Student: The target is Lipase 3 from Clostridia, possibly a single domain of it: MKNILIHGLGQISKDWDTIKNELETRGISSVAPDLFDLAKGRKLDYPTVYQAFSELCESYQDKLNLCGLSLGGLLALNYAIQYPKKINSLVLIGTPFEIPKGLLKFQNIVFRFMPKAVFQNMGVSKKDFIRLSKSMVDLNFMDSATALDCPALILCGAKDKTNMESAKRFHEAMKNSKLVIVEASGHEVNKDNPNELVRVLQDFWADR

The starting nanobody, numbered sequentially along its chain, is: EVQLVESGGGLVQAGGSLRLSCVASGITVSSSLLAWYRQPPGNERDWVATISRRSINYADSVKGRFTVSRDNAKNTLYLQMNSLEPEDTATYYCWDPLKSIWGQGTLVTVSS

Modelled complex:
Amino acid sequence: MKNILIHGLGQISKDWDTIKNELETRGISSVAPDLFDLAKGRKLDYPTVYQAFSELCESYQDKLNLCGLSLGGLLALNYAIQYPKKINSLVLIGTPFEIPKGLLKFQNIVFRFMPKAVFQNMGVSKKDFIRLSKSMVDLNFMDSATALDCPALILCGAKDKTNMESAKRFHEAMKNSKLVIVEASGHEVNKDNPNELVRVLQDFWADR
Amino acid sequence: EVQLVESGGGLVQAGGSLRLSCVASGITVSSSLLAWYRQPPGNERDWVATISRRSINYADSVKGRFTVSRDNAKNTLYLQMNSLEPEDTATYYCWDPLKSIWGQGTLVTVSS
Repeated sequence: MKNILIHGLGQISKDWDTIKNELETRGISSVAPDLFDLAKGRKLDYPTVYQAFSELCESYQDKLNLCGLSLGGLLALNYAIQYPKKINSLVLIGTPFEIPKGLLKFQNIVFRFMPKAVFQNMGVSKKDFIRLSKSMVDLNFMDSATALDCPALILCGAKDKTNMESAKRFHEAMKNSKLVIVEASGHEVNKDNPNELVRVLQDFWADR
Repeated sequence: EVQLVESGGGLVQAGGSLRLSCVASGITVSSSLLAWYRQPPGNERDWVATISRRSINYADSVKGRFTVSRDNAKNTLYLQMNSLEPEDTATYYCWDPLKSIWGQGTLVTVSS
């Protein structure tokens, strides 16, 4: 099995470092790709990022345990729908299974006013970041829940009110899933409560 | 330590062909995600092609003219470039996107 940790929009691979290091001390190896490195030099939009992520997944012969946060959850889910035989398990954290279009349009306006330095720290231009965000607006995976047969763990931070209802609905629609609400955490569970995330991942992957 | 070393660049006339090599150490080419990039003079690095275990994807500008392959015994990635055009003039790089490691590059100059 290969354990892959997939960052979200607004994060980079290094945002998994605490999780990755703690899993390693427990004998659990993982890889945390940087989505912006995978898609480097290509048009930065969702179809291109998905193609680049899929190329990474296809480089492994092993079945995959995919753990994705937000955008990373959408990529993991999309790949599992397209290539179900490659998937051993899914962990989907703060994943917007059905994106409220008004909320995303508002966030895109806010991004236009943010300093360039925020985007440069991720290695991307503001223009490219906003293009990626806009290309996600019509994504909807809620109806795909019944097509998934693999074990899934759906995580949502207790303070992540934007994604809480969609997480509950996706869990109810899916054949083989568990829902875990992570206390003392907002959207970025890997940063807000890394100890609980590691414990939950260890327990979930131990049965796999 | 991971290293990527490109070679095979040079001067070639338009319409000609050239094969670039990227010799890898510290990783296994057959099981790695690897890519070719190019940097035209005075410009940013552009994606050329990516090879995974089961698929190869090409930039539209090179599709049909360039072919990526590998020799697992030599732990080497190849870029076969056919029907070269002056616009293909660039320094060509091998890239490991997972480890964020570049080769040093090899210069290709296509004269008209």

Tutor: Every structure and outcome here is computed, and none has been confirmed by experiment.

Student: Would P97E, in the binder's CDR3, count as an affinity-maturing change?

Tutor: No, predicted affinity erodes sharply. Pro97 rests against the target's Leu38, whereas the glutamate variant has no reliable pose. A negative charge probably sits badly beside that hydrophobic side chain and the target's acidic Asp37.

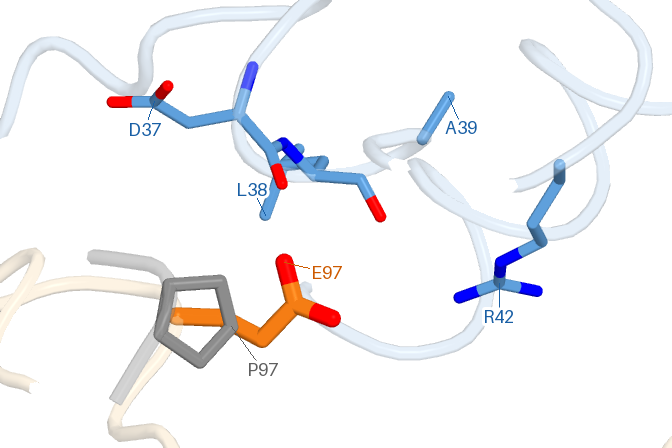
P97E overlaid on the earlier pose near target Asp37 and Leu38, with the old side chain gray, the new one orange and target residues blue. Dashes in these pictures mark polar contacts in a single prediction; the text goes by what most predictions agree on, which may be fewer bonds.

Student: Are S31Q in CDR1 and S52N and R53N in CDR2 together likely to hurt the interaction?

Tutor: Yes, they are predicted to hurt it badly. Ser31 only grazes the target's Ser59, Ser52 leans on it, and Arg53 lies against Ser59 and Gln61, hydrogen bonding to the latter. The variant cannot be placed with confidence, and no single change can be blamed.

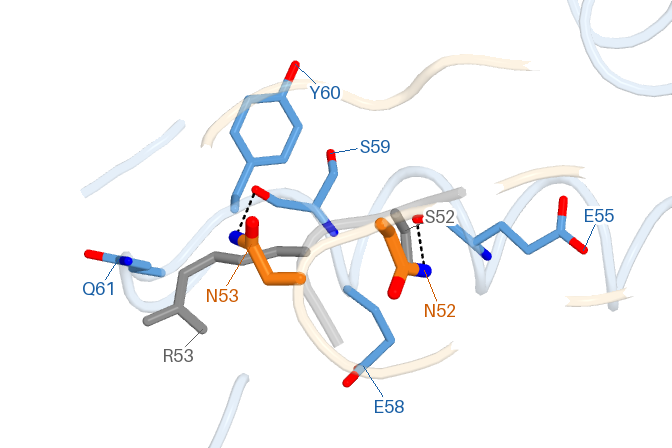
S52N and R53N near target Glu55, Ser59 and Gln61.

Student: Tell me if L33A, in CDR1, compromises binding.

Tutor: Yes, predicted binding is severely compromised. The binder's Leu33 covers Glu55 and Leu56 on a target helix. Alanine is probably too short to fill that space, and no dependable complex emerges.

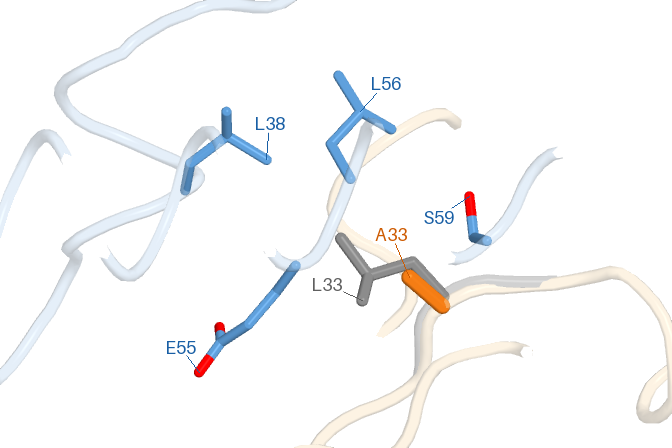
L33A overlaid on the earlier pose near target Glu55 and Leu56.

Student: Do S52T, P97I and L98H together make the association less stable?

Tutor: Yes, the modelled association is far less stable, with no trustworthy pose. Ser52 normally meets the target's Ser59, while Pro97 and Leu98 in CDR3 cover its Leu38, Pro33 and Leu56. A polar histidine may suit that hydrophobic patch poorly, but this step cannot separate the changes.

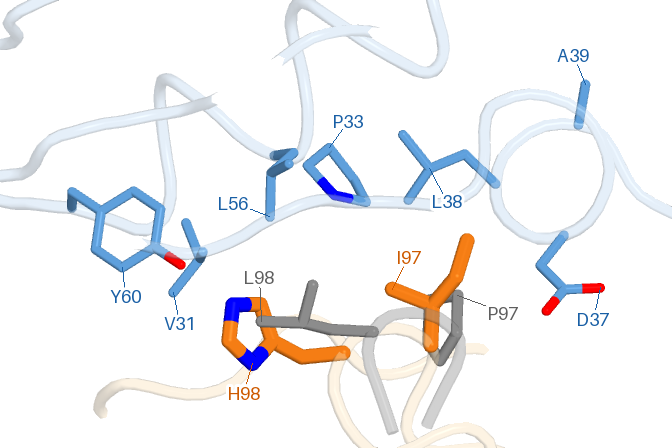
P97I and L98H overlaid on the earlier pose near target Pro33, Leu38 and Leu56.

Student: True or false: with L98I alone, the binder no longer binds as well as the running best.

Tutor: True, it is predicted to bind much less well. Leu98 reaches the target's Pro33 and Leu56, but isoleucine keeps only Leu56. The binder's Trp95 also loses contact with target Lys40, and its Ser100 loses a hydrogen bond to target Asp37. In this design, branching closer to the backbone may unsettle CDR3.

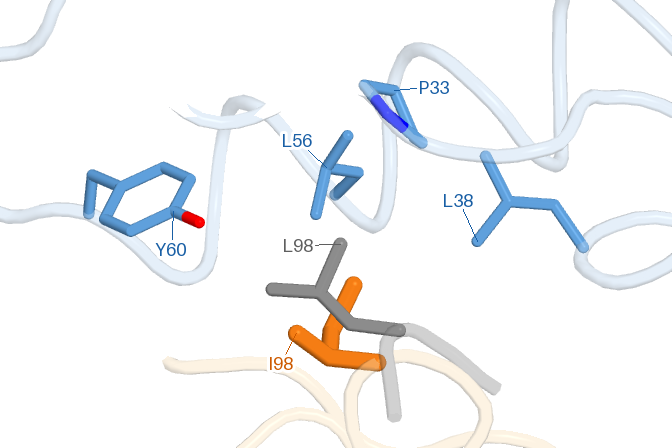
L98I near target Pro33 and Leu56.

Student: Would N57E, in CDR2, mature affinity?

Tutor: No, computed affinity falls steeply. Asn57 lies against the target's Glu55 and hydrogen bonds to it. Glutamate likely replaces a hydrogen bond donor with a repelling charge, and the pose becomes uncertain.

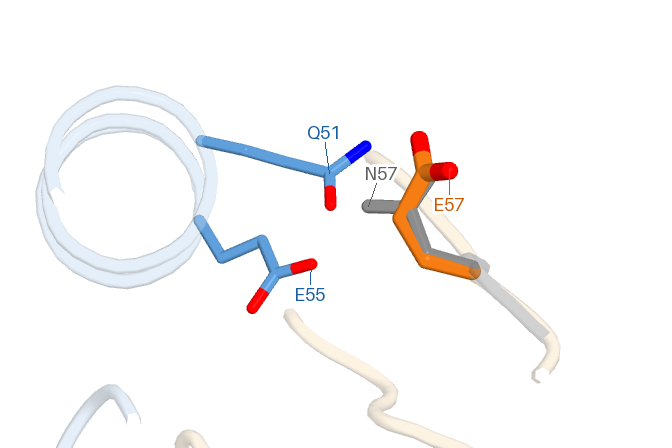
N57E overlaid on the earlier pose near target Gln51 and Glu55.

Student: Is S100V, in CDR3, likely to hurt the interaction?

Tutor: Yes, the predicted damage is large. Ser100 hydrogen bonds to the target's Asp37. Valine's side chain offers that carboxylate no polar partner, which may be why no convincing pose is found. The starting design remains the running best.

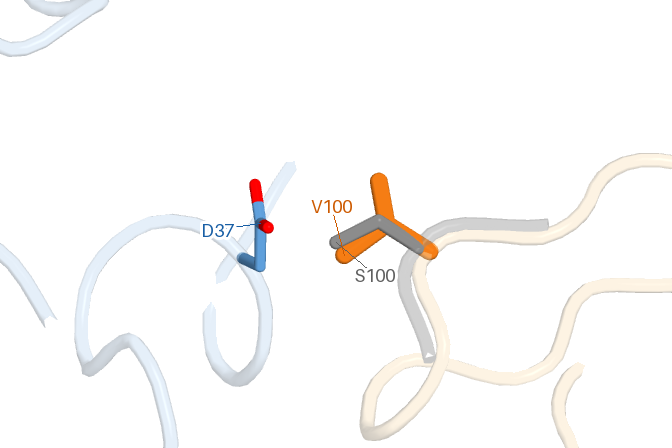
S100V overlaid on the earlier pose near target Asp37.

Student: Tell me whether R54T, in CDR2, compromises binding.

Tutor: It doesn't; it strengthens predicted binding. Arg54 only brushes the target's Glu58, while Thr54 hydrogen bonds to it. A short, well-placed hydroxyl seems more useful here than a long, flexible side chain of opposite charge. This becomes the running best.

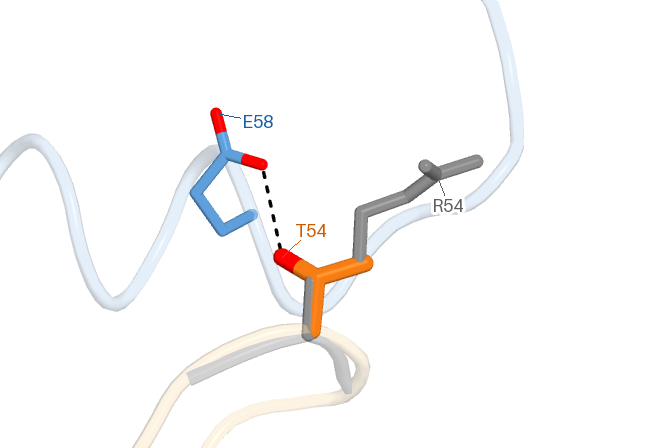
R54T near target Glu58.

Student: Do S32A, S52P and K99E, one in each CDR, make the association less stable?

Tutor: No, the modelled association becomes more stable. Positions 32 and 99 have no persistent target contact before or after. Pro52 keeps serine's contacts with target Glu55 and Glu58 but gives up Ser59, which the binder's Leu33 now reaches. The binder's Ser55 gains a hydrogen bond to Glu58, and its Trp47 a backbone one to target Gly41. Arg53 also no longer sits near the target's like-charged Lys86.

Proline may stiffen CDR2 in a useful shape, though the credit cannot be assigned to one change. All three carry forward.

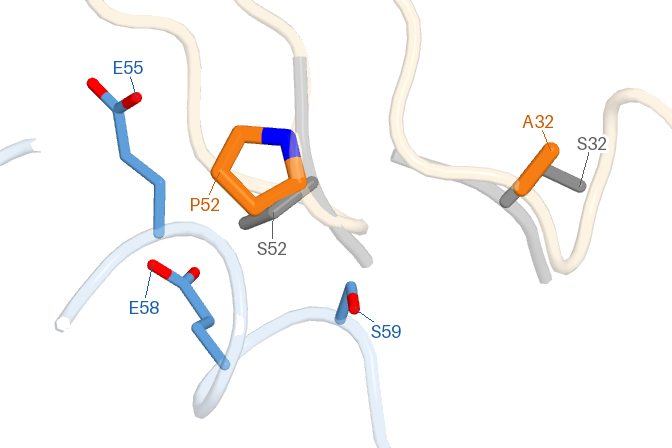
S52P and S32A, with target Glu55, Glu58 and Ser59.

Student: True or false: with R53L, W95Y and L98V, the binder falls short of the running best.

Tutor: True, predicted binding is far weaker, and the pose is unreliable. Arg53 meets the target's Ser59 and Gln61, Trp95 in CDR3 its Asp37 and Lys40, and Leu98 its Pro33 and Leu56. Each replacement is smaller, so lost surface contact is plausible, but their shares are unknown.

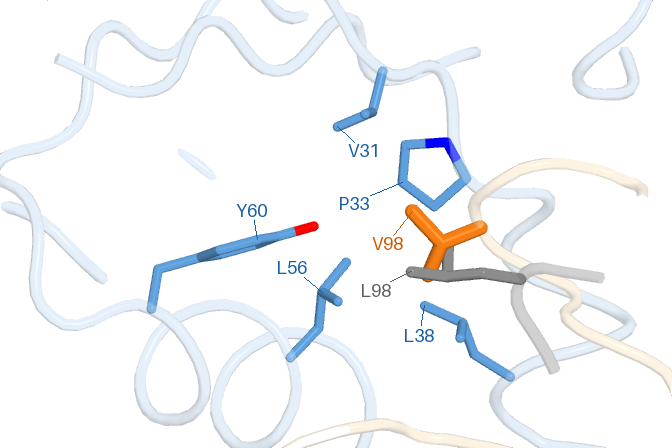
L98V near target Val31, Pro33 and Leu56.

Student: Would P52K, R53S and P97M together improve affinity?

Tutor: No, predicted affinity drops heavily. Pro52 sits against target Glu55 and Glu58, Arg53 against Ser59 and Gln61, and Pro97 against Leu38. Lysine might seem a match for those glutamates, yet the variant has no credible pose. Removing two prolines could loosen both loops, although the cause is unresolved.

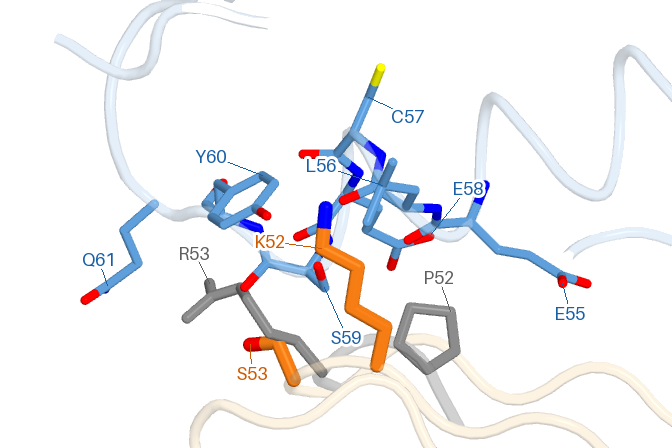
P52K and R53S overlaid on the earlier pose near target Glu55, Glu58, Ser59 and Gln61.

Student: Is W95K likely to harm the interaction?

Tutor: Yes, severe harm is predicted, with no settled pose. Trp95 lays its broad ring against the target's Asp37 and Lys40. Lysine could in principle pair with Asp37, but it probably cannot replace that surface and may repel Lys40.

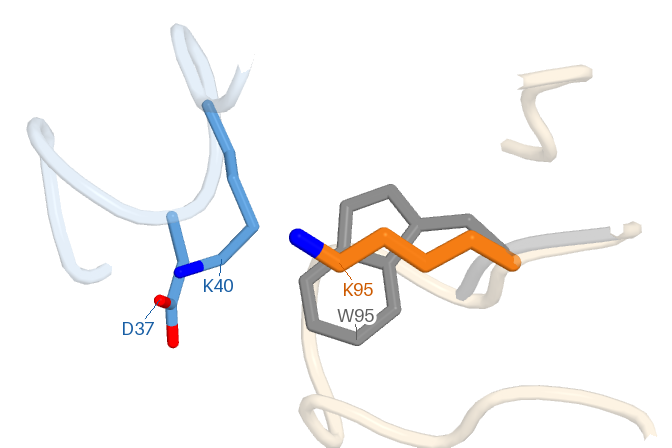
W95K overlaid on the earlier pose near target Asp37 and Lys40.

Student: Tell me if S100K compromises binding.

Tutor: It doesn't; computed binding is stronger. Serine's hydrogen bond to target Asp37 gives way to a salt bridge, and Lys100 also hydrogen bonds to target Ser13. The binder's Pro97 gains contact with Asp37 too. Considered alongside the valine result, this suggests the position needs a polar partner for Asp37, preferably long and positive. Lys100 joins the running best.

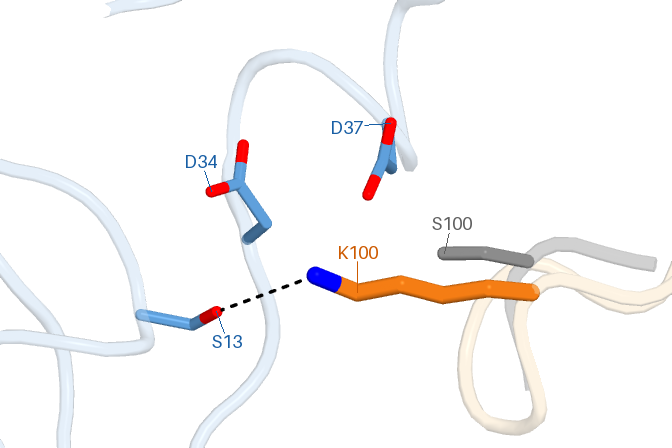
S100K near target Ser13, Asp34 and Asp37.

Student: Does R53G make the association less stable?

Tutor: Yes, much less stable in the prediction. Arg53 spans the target's Ser59 and Gln61, while glycine makes no lasting contact. Hydrogen bonds also disappear between the binder's Ser55 backbone and target Glu58, and between Trp95 and the target's Asp37 backbone. Arginine's reach may help seat the wider interface.

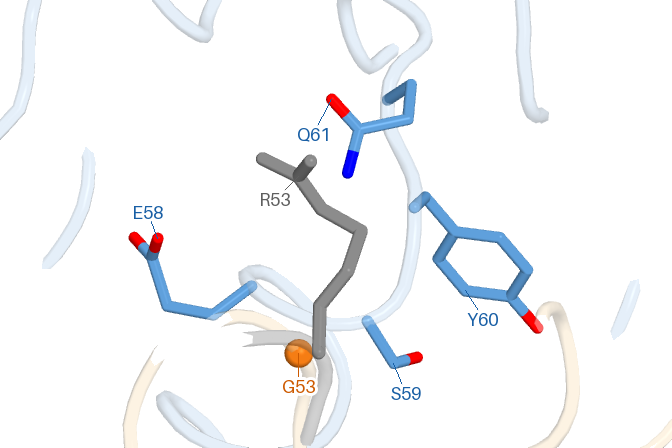
R53G near target Glu58, Ser59 and Gln61.

Student: True or false: with L33V, the binder no longer matches the running best.

Tutor: True, it is expected to bind far less well. Leu33 fits against target Glu55, Leu56 and Ser59, and valine merely skims all three. As with alanine, being hydrophobic seems insufficient without the length to reach the helix.

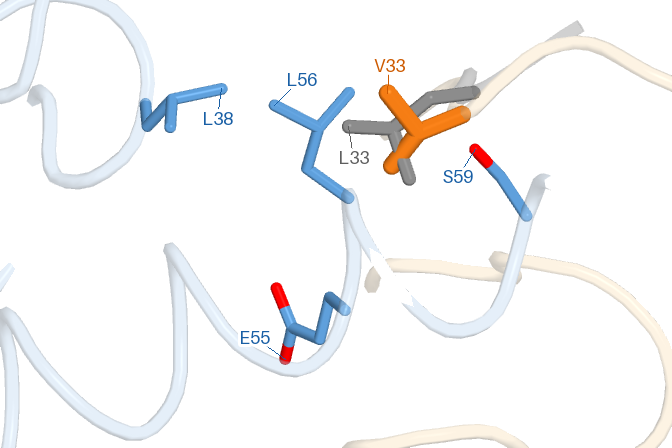
L33V near target Glu55, Leu56 and Ser59.

Student: Would R53V be an affinity-maturing change?

Tutor: No, modelled affinity erodes greatly. Valine keeps arginine's contact with target Ser59 but loses Gln61, in the loop beyond the helix. That fits the glycine result: this position appears to need a long side chain.

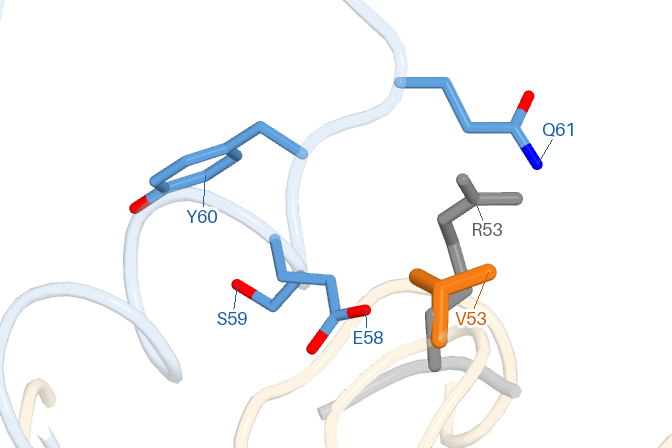
R53V near target Ser59 and Gln61.

Student: Is L98I likely to hurt the interaction in the current running best?

Tutor: No, the predicted interaction stays about the same. Isoleucine now matches leucine's contacts with target Val31, Pro33 and Leu56, although Trp95 loses its hydrogen bond to the target's Asp37 backbone. Earlier, this change forfeited Pro33 and cost a great deal, so its effect seems to depend on the surrounding design. The running best keeps Leu98.

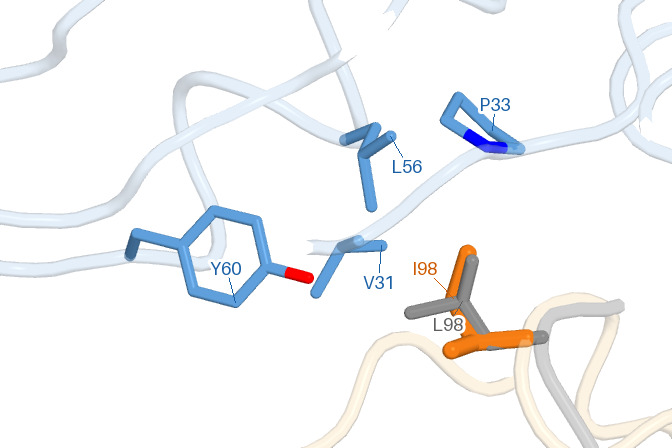
L98I near target Val31, Pro33 and Leu56.

Student: Tell me if L33F, P52N and N57S together compromise binding.

Tutor: Yes, predicted binding suffers greatly. Phe33 keeps leucine's contacts and adds target Leu38. Asn52 trades proline's packing on target Glu55 for a hydrogen bond to its backbone, and touches Glu58 and Ser59. Ser57 still hydrogen bonds to Glu55 but no longer nestles against it.

Elsewhere, the binder's Ser55 loses its hydrogen bonding to Glu58, Trp95 loses its bond to the Asp37 backbone, and Arg53 again nears the target's positive Lys86. These losses may outweigh the new contacts, but no change is isolated.

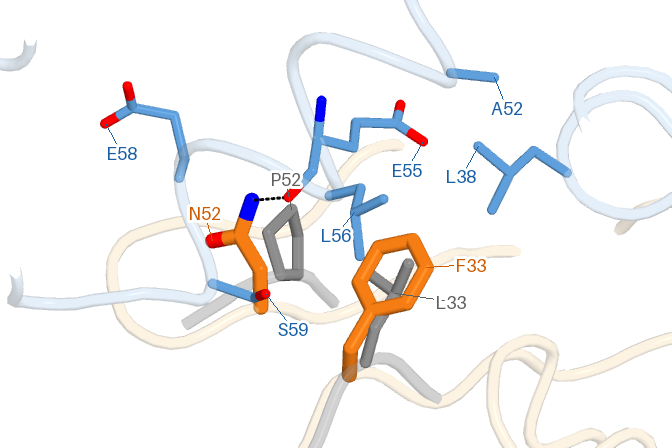
L33F and P52N near target Leu38, Glu55, Leu56, Glu58 and Ser59.

Student: Which design is best overall?

Tutor: The one carrying S32A, S52P, R54T, K99E and S100K. It is predicted to bind far better than the start, with a confidently modelled interface: EVQLVESGGGLVQAGGSLRLSCVASGITVSSALLAWYRQPPGNERDWVATIPRTSINYADSVKGRFTVSRDNAKNTLYLQMNSLEPEDTATYYCWDPLEKIWGQGTLVTVSS

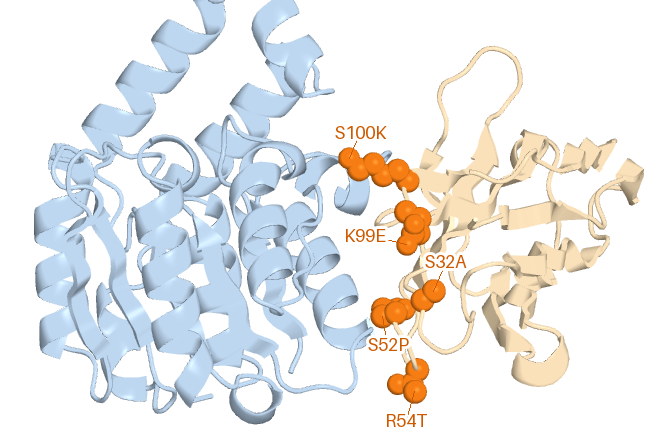
The final complex, with the target pale blue, the binder pale orange and side chains that differ from the start as orange spheres.

Student: What does this target want from a binder?

Tutor: Along the target helix from Glu55 to Ser59, the predictions favor leucine at binder position 33 and neutral hydrogen bond donors for the glutamates: Asn57 for Glu55 and Ser55 for Glu58. Arg53 supplies the reach to target Gln61. Thr54 is favored too, though its own hydrogen bond is not evident in the final complex, and Pro52 is supported only as part of a group.

In CDR3, they favor Trp95's broad ring against target Asp37 and Lys40, Pro97 on Leu38, and leucine at 98 on Val31, Pro33 and Leu56, with isoleucine tolerated only in the later design. Lys100 provides a positive partner for Asp37. The framework's Tyr37 and Trp102 also meet target Lys40, and Trp47 meets Arg42, though none of these is varied.

The predictions argue against shortening binder residues 33 or 53, placing glutamate at 57 or 97, putting valine at 100, or replacing Trp95's ring with lysine.